The binder covered a largely hydrophobic surface on a Trm112 family protein from Cellvibrionales. One part of that surface was formed by the target's N-terminal helix and the loop after it, and another by a central loop rich in valine, isoleucine and leucine, with acidic residues around the rim. Every structure and outcome here came from prediction, and no binding was measured.

The target sequence was MNIQDYLDILRCPHCTAENKGLLSEVKSDWLGCSDCGRQYPMVEGIPVMLPEEGDKWQGVAASELPTISEHDRFVNSTD

The starting binder was SSEEERLKKYQRSFLEVIERIVKIIFKDKDVAEELDELFREAEEAVDSGDREKFREYIKKLLDKIKELQ

This is the structural model for those sequences.
Amino acid sequence: MNIQDYLDILRCPHCTAENKGLLSEVKSDWLGCSDCGRQYPMVEGIPVMLPEEGDKWQGVAASELPTISEHDRFVNSTD
Amino acid sequence: SSEEERLKKYQRSFLEVIERIVKIIFKDKDVAEELDELFREAEEAVDSGDREKFREYIKKLLDKIKELQ
Repeated sequence: MNIQDYLDILRCPHCTAENKGLLSEVKSDWLGCSDCGRQYPMVEGIPVMLPEEGDKWQGVAASELPTISEHDRFVNSTD
Repeated sequence: SSEEERLKKYQRSFLEVIERIVKIIFKDKDVAEELDELFREAEEAVDSGDREKFREYIKKLLDKIKELQ
């Protein structure tokens, strides 16, 4: 599945409205909301559309976003 | 396992967002029975841990939404 094919229908879970919350790919495997700046990683092709993820990465510069393997290590560690 | 439960959490939250998007796009329209079936199959895939089936049905679901739009 290529997420790019569906960006016209996907919406930021914080800004879900008819013409609001459009997402774009801001970095490989990262989607960002053009309205609120919340950002969501994709894990195994699935956008992680959880409020806590959006809040955590809101407004973070693309260069500071971890690669998905780095993010995966954080969430897969035995906390 | 905690890894498996985290993936299921991601899959469920994505399905919930898609469901909300369907309500916005189609409002008061009856969605086709096929959409309901696709949601059900994707949810079953999450519950059973069948990642291949989930990938298959999530794509079918999104493709169908674009077609019906």

The binder's first helix laid Y10 and F14 against the target's central loop, from V43 to L50, and I21 against target I9 and L10. Its third helix covered target M1, Y6 and I9. Each mutant was compared with the parent sequence, meaning the best design up to that point. All mutations were in the binder.

F14A/R20K was predicted to be very harmful. In the first helix, F14 had lain among target L10, I46, P47 and M49, whereas alanine only grazed I46 and P47. Lysine also failed to keep the hydrogen bond from R20 to the backbone of target P13. Losing a large ring from a hydrophobic patch was a likely cause, although the mutations were not separated.

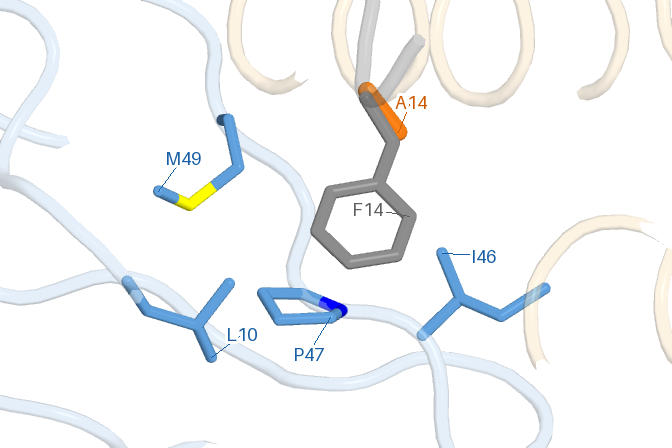
F14A is shown with target L10, I46, P47 and M49, with the old side chain gray, the new one orange and target residues blue. In every panel, a dashed line is a polar contact in that particular model; the text counts only contacts that most of the models share.

Y10F/F54M ranked lower than the parent sequence. Phenylalanine kept the tyrosine's contacts with target V43, V48 and L50, but in the third helix methionine lost the hold F54 had on target I46. The hydrogen bond from binder R6 to target N76 also went. Either the missing hydroxyl or the missing ring could have mattered.

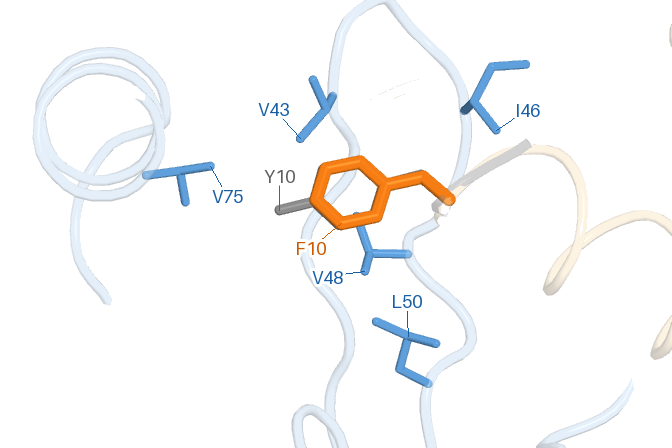
Y10F is shown with target V43, I46, V48, L50 and V75.

I21A/I58L was predicted to be tolerated, with about the same rank, and was not kept. Alanine still reached target I9, though not L10, and leucine took over the contact with target M1. Binder R20 lost its hydrogen bond to P13 at no evident cost, which pointed toward F14 as the source of the earlier damage.

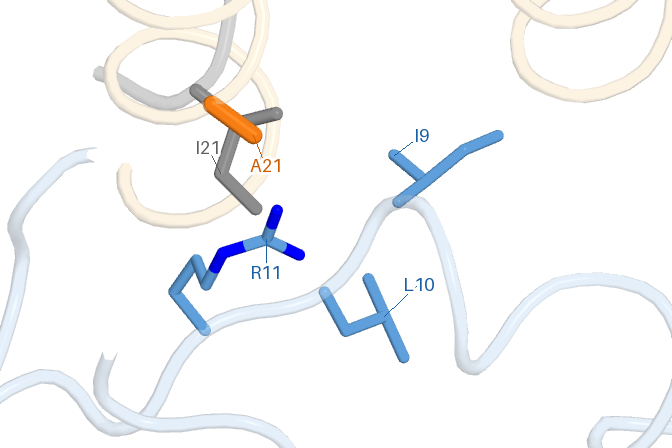
I21A is shown with target I9, L10 and R11.

With F14V/R20T, the modelled interaction got much weaker. Valine retained only target I46 from the ring's former neighbours, and threonine made no lasting contact. Further along the helix, binder R6 let go of target V75 and N76. A short hydrophobic side chain was apparently a poor substitute for the ring.

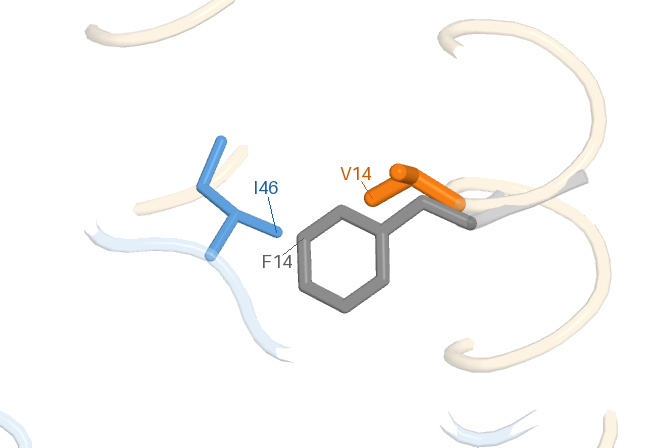
F14V is shown with target I46, with the old binder laid onto the new pose.

E3P/L7M was expected to help, and it became the parent sequence. Near the start of the first helix, L7 had only brushed target E44 and I46, while the longer, more flexible methionine settled against V43 and E44. Proline loosened the contact E3 had made with target N76, but it is often comfortable in a helix's first turn and removed a charge facing an acidic target. Either mutation could have supplied the gain.

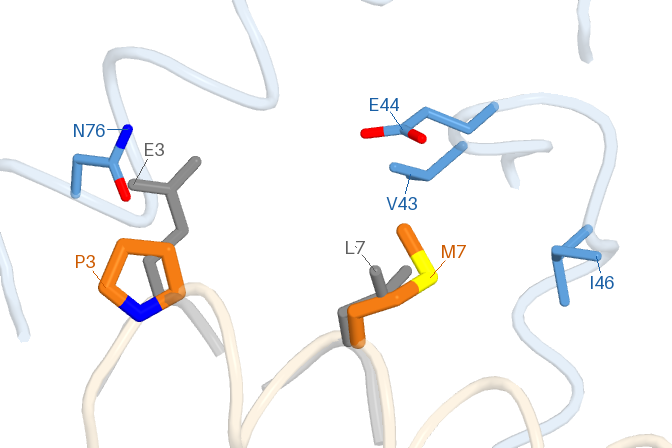
L7M and E3P are shown with target V43, E44, I46 and N76.

S1Y/I24Y ranked far lower. The binder's N-terminal serine had hardly reached target D79, and tyrosine there found no steady partner. I24, late in the first helix, had touched target T16 and E18, and its replacement kept only E18. These small changes did not explain so large a drop.

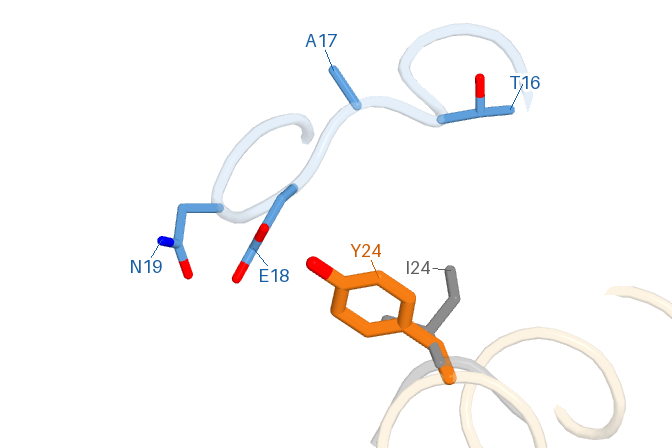
I24Y is shown with target T16, A17, E18 and N19.

The modelled interaction got stronger with S13V/F14Y, which was carried forward as the new parent sequence. S13 had touched target L50 and hydrogen-bonded to the backbone of M49. Valine gave up that bond for nonpolar contact with both residues, a plausible match for this greasy loop. Tyrosine kept an aromatic ring against target I46, P47 and M49, though it no longer engaged L10, and binder L62 gained contact with target I9. Neither mutation was tested alone.

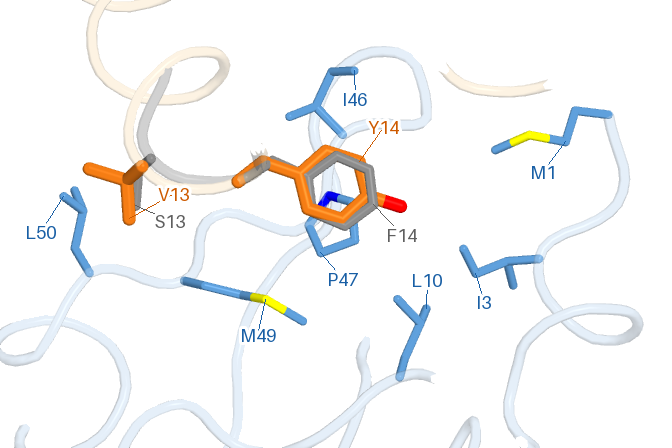
F14Y and S13V are shown with target M1, I3, L10, I46, P47, M49 and L50.

F54M/D63L was predicted to be harmful. This time methionine stayed in touch with target I46. Leucine remained against target Y6 but could not make the aspartate's hydrogen bond to it, and binder I58 and L62 both came away from target M1. The third helix seemed less well seated.

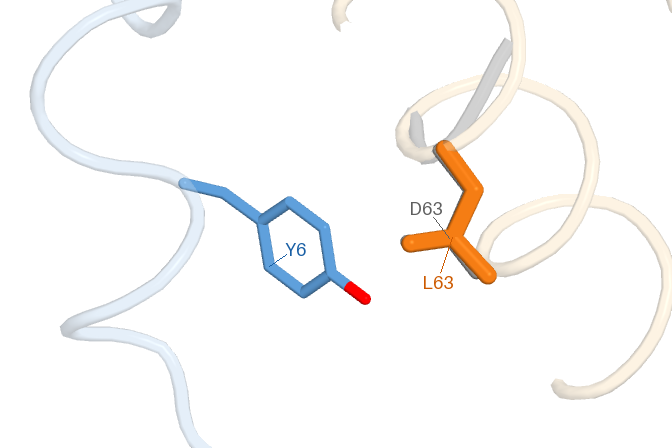
D63L is shown with target Y6.

S1N/I21T was also expected to hurt. Asparagine was as marginal as serine at the N-terminus. I21 had spanned target I9, L10 and R11, while threonine kept only I9 and added a hydrogen bond to its backbone. Since alanine had been tolerated, smaller size alone was an unlikely explanation, and a polar group may have suited this spot poorly.

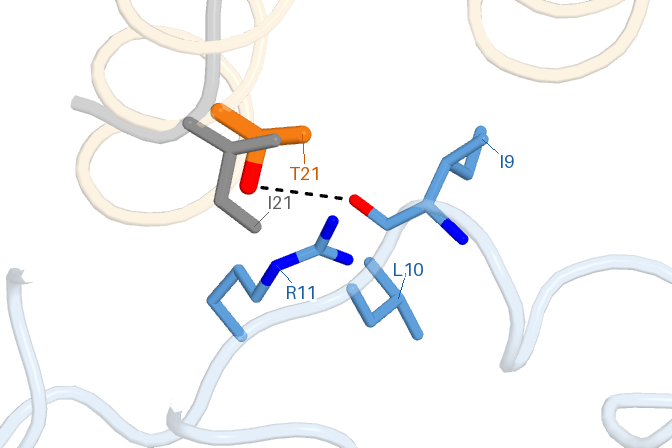
I21T is shown with target I9, L10 and R11.

R6Q/K59V fell below the parent sequence. R6, early in the first helix, had rested on target V75 and hydrogen-bonded to N76, but the shorter glutamine only skimmed V75. Valine preserved the contact of K59 with target M1, although binder L62 lost its own. Arginine's reach may have been needed to hold the target's C-terminal region.

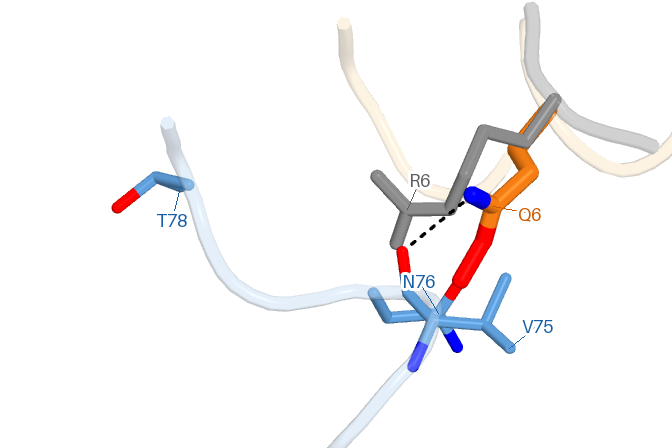
R6Q is shown with target V75, N76 and T78.

I24D/L62E was predicted to be severely damaging. Position 24 had no stable target contact by now, with either side chain. L62 had sat among target M1, Y6 and I9, and glutamate held only Y6, while binder I25 and I58 lost their contacts too. A charge in this hydrophobic cluster was the more obvious suspect.

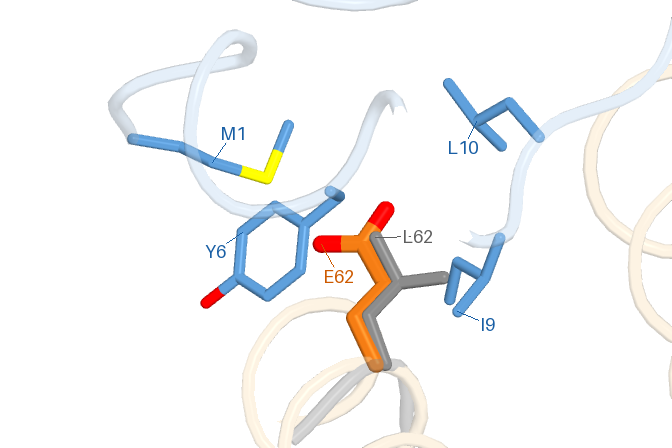
L62E is shown with target M1, Y6, I9 and L10.

The modelled interaction weakened with Y10R/R51G. Arginine kept target V48 but lost V43 and L50, probably because a thin charged chain covered them less well than a flat ring. Glycine removed the salt bridge from R51 to target E44 and may also have loosened the third helix.

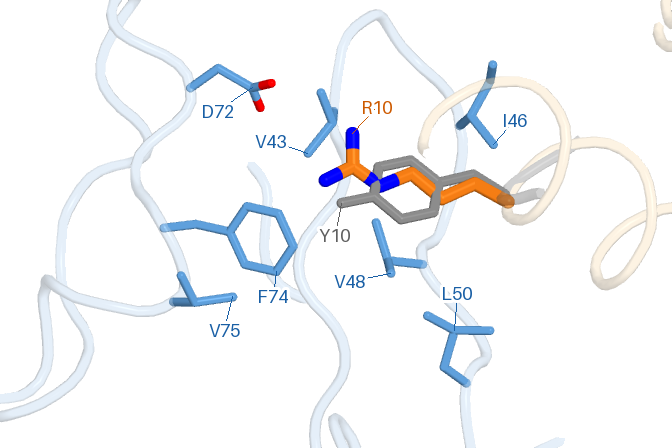
Y10R is shown with target V43, I46, V48, L50, D72, F74 and V75.

F54Y/I58V was predicted to be harmless but no improvement, so the parent sequence stayed. Tyrosine met target I46 as phenylalanine had, and the shorter valine drew back from target M1. There appeared to be room for a hydroxyl at 54 and some slack at 58.

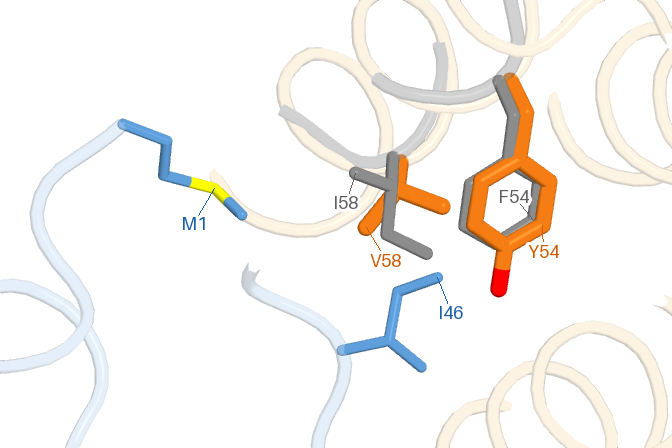
F54Y and I58V are shown with target M1 and I46.

S1N/L62R was expected to hurt badly. Position 1 again changed little at the interface. Arginine kept target Y6 and I9 and reached D5, hydrogen-bonding to its backbone, but it lost M1. The bond from binder D63 to Y6 disappeared as well. Mutants with either charge at 62 had now fared very poorly, suggesting that the site needed a nonpolar residue.

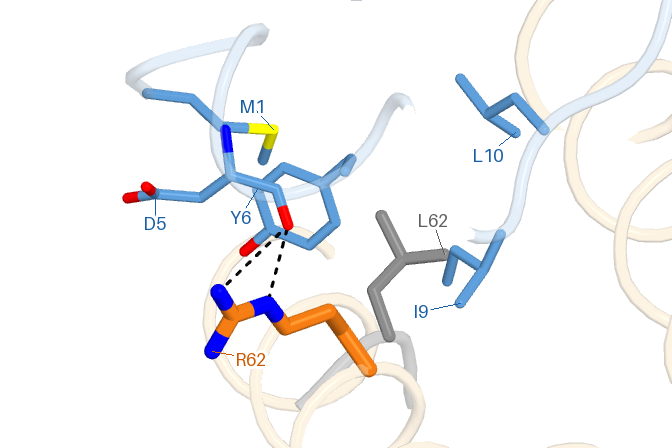
L62R is shown with target M1, D5, Y6, I9 and L10.

Y10R/K66R ranked lower. At the end of the third helix, arginine reproduced the lysine's salt bridge to target D8, its bond to the D5 backbone and its contacts with Y6 and I9. At position 10, arginine once more held only target V48, making that mutation the likelier cause, although binder I25 and L62 also slipped off target I9.

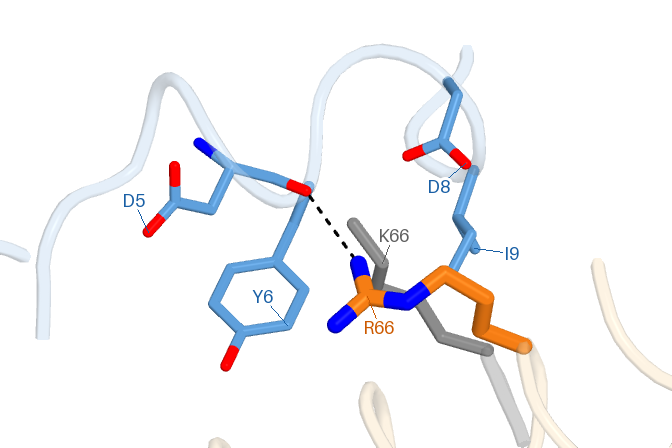
K66R is shown with target D5, Y6, D8 and I9.

For S1T/Y14K, the modelled interaction was far weaker. The binder adopted a different pose, with lysine against target V43 and I46 and away from the tyrosine's other partners, P47 and M49. Threonine at the N-terminus made no steady contact. As with alanine and valine, removing the ring at 14 seemed to undermine the centre of the interface.

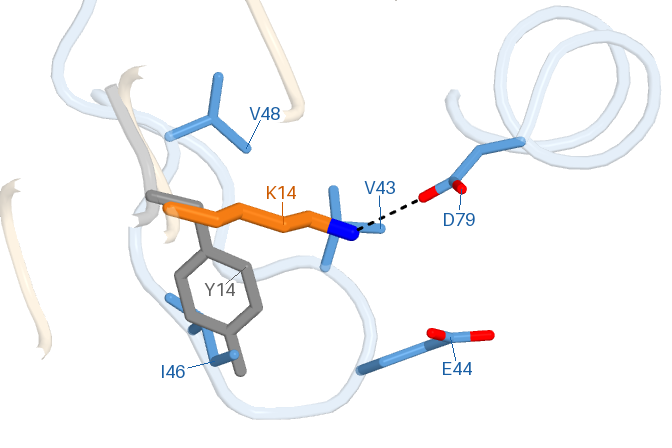
Y14K is shown with target V43, E44, I46, V48 and D79, with the old binder laid onto the new pose.

Y10F/K59N was predicted to be highly damaging. Y10 had covered target V43, V48 and L50, and K59 had touched M1, but the mutant could not be placed reliably on the target, so its contacts offered no explanation. Both mutants containing Y10F had done poorly, a hint that the hydroxyl mattered, though each carried another mutation.

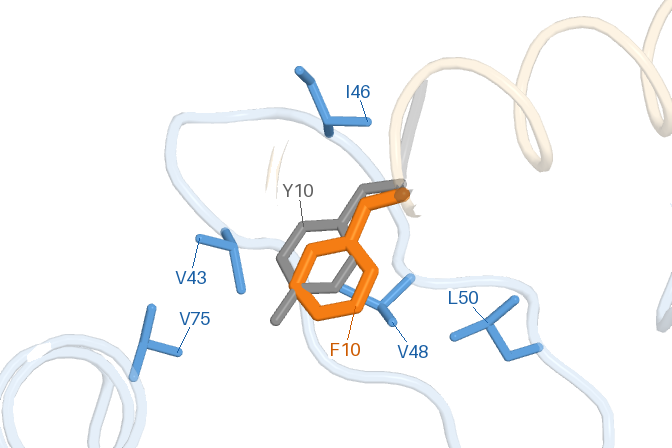
Y10F is shown with target V43, I46, V48, L50 and V75.

R6N/I21Y ranked below the parent sequence. Asparagine lost target V75 and N76 and merely brushed S77, echoing the result with glutamine. Tyrosine kept target I9 and R11 but not L10, and neighbouring binder I25 lost I9, perhaps because the ring crowded it.

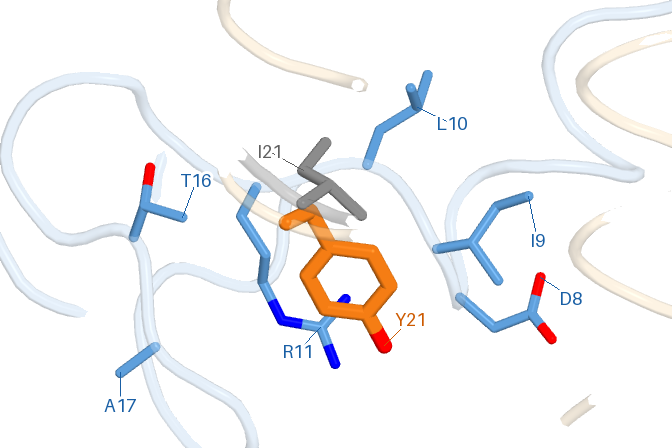
I21Y is shown with target D8, I9, L10, R11, T16 and A17.

I21W/R51H was predicted to be harmful. Tryptophan touched target I9 and R11, bonded to the I9 backbone and extended to A17 and E18, yet it missed L10, and binder I25 again lost I9. Histidine could not maintain the salt bridge to target E44. The broader reach at 21 evidently did not make up for what was lost.

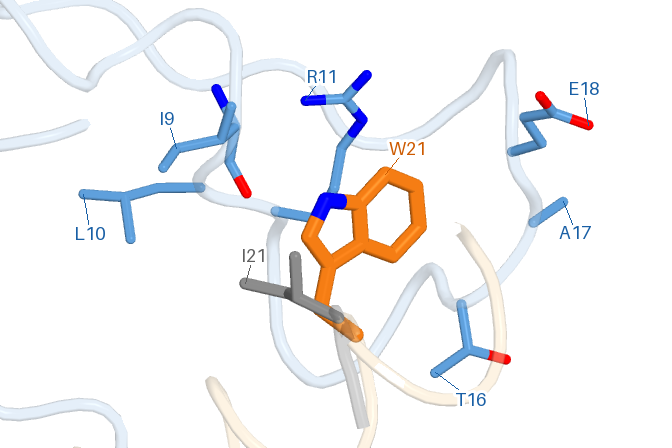
I21W is shown with target I9, L10, R11, T16, A17 and E18.

The best design overall carried E3P/L7M/S13V/F14Y. It ranked higher than the starting binder and had a confidently predicted interface.

Its sequence was SSPEERMKKYQRVYLEVIERIVKIIFKDKDVAEELDELFREAEEAVDSGDREKFREYIKKLLDKIKELQ

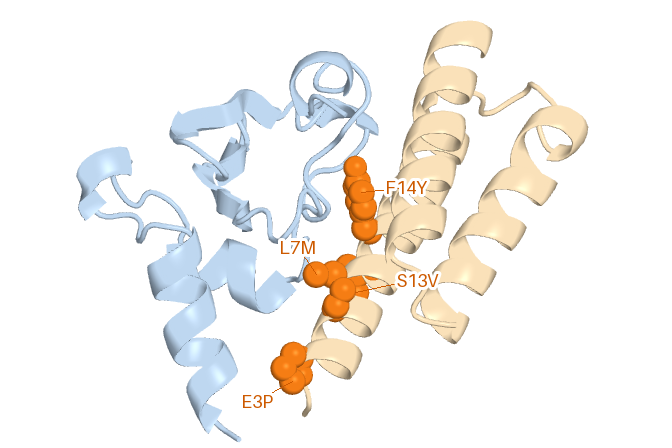
The whole final complex is shown with the target pale blue, the binder pale orange and the side chains that differ from the start as orange spheres.

Because mutations came in pairs, the preferences at single positions remained inferences. Against the target's central loop, the predictions favored an aromatic ring at binder position 14 and tyrosine at 10, supported by methionine at 7, valine at 13 and phenylalanine or tyrosine at 54. Against target M1, Y6 and I9 they favored leucine at 62, with a modest aliphatic residue at 58 and isoleucine or alanine at 21.

Around that core, the predictions favored keeping binder R6 for target N76, R51 for E44, D63 for Y6 and a basic residue at 66 for D8. They went against small or charged residues at 14, arginine at 10, either charge at 62, and threonine or large rings at 21. New hydrogen bonds did not rescue mutants that disturbed the hydrophobic core, and the predictions favored covering that core closely while leaving the polar contacts at its rim intact.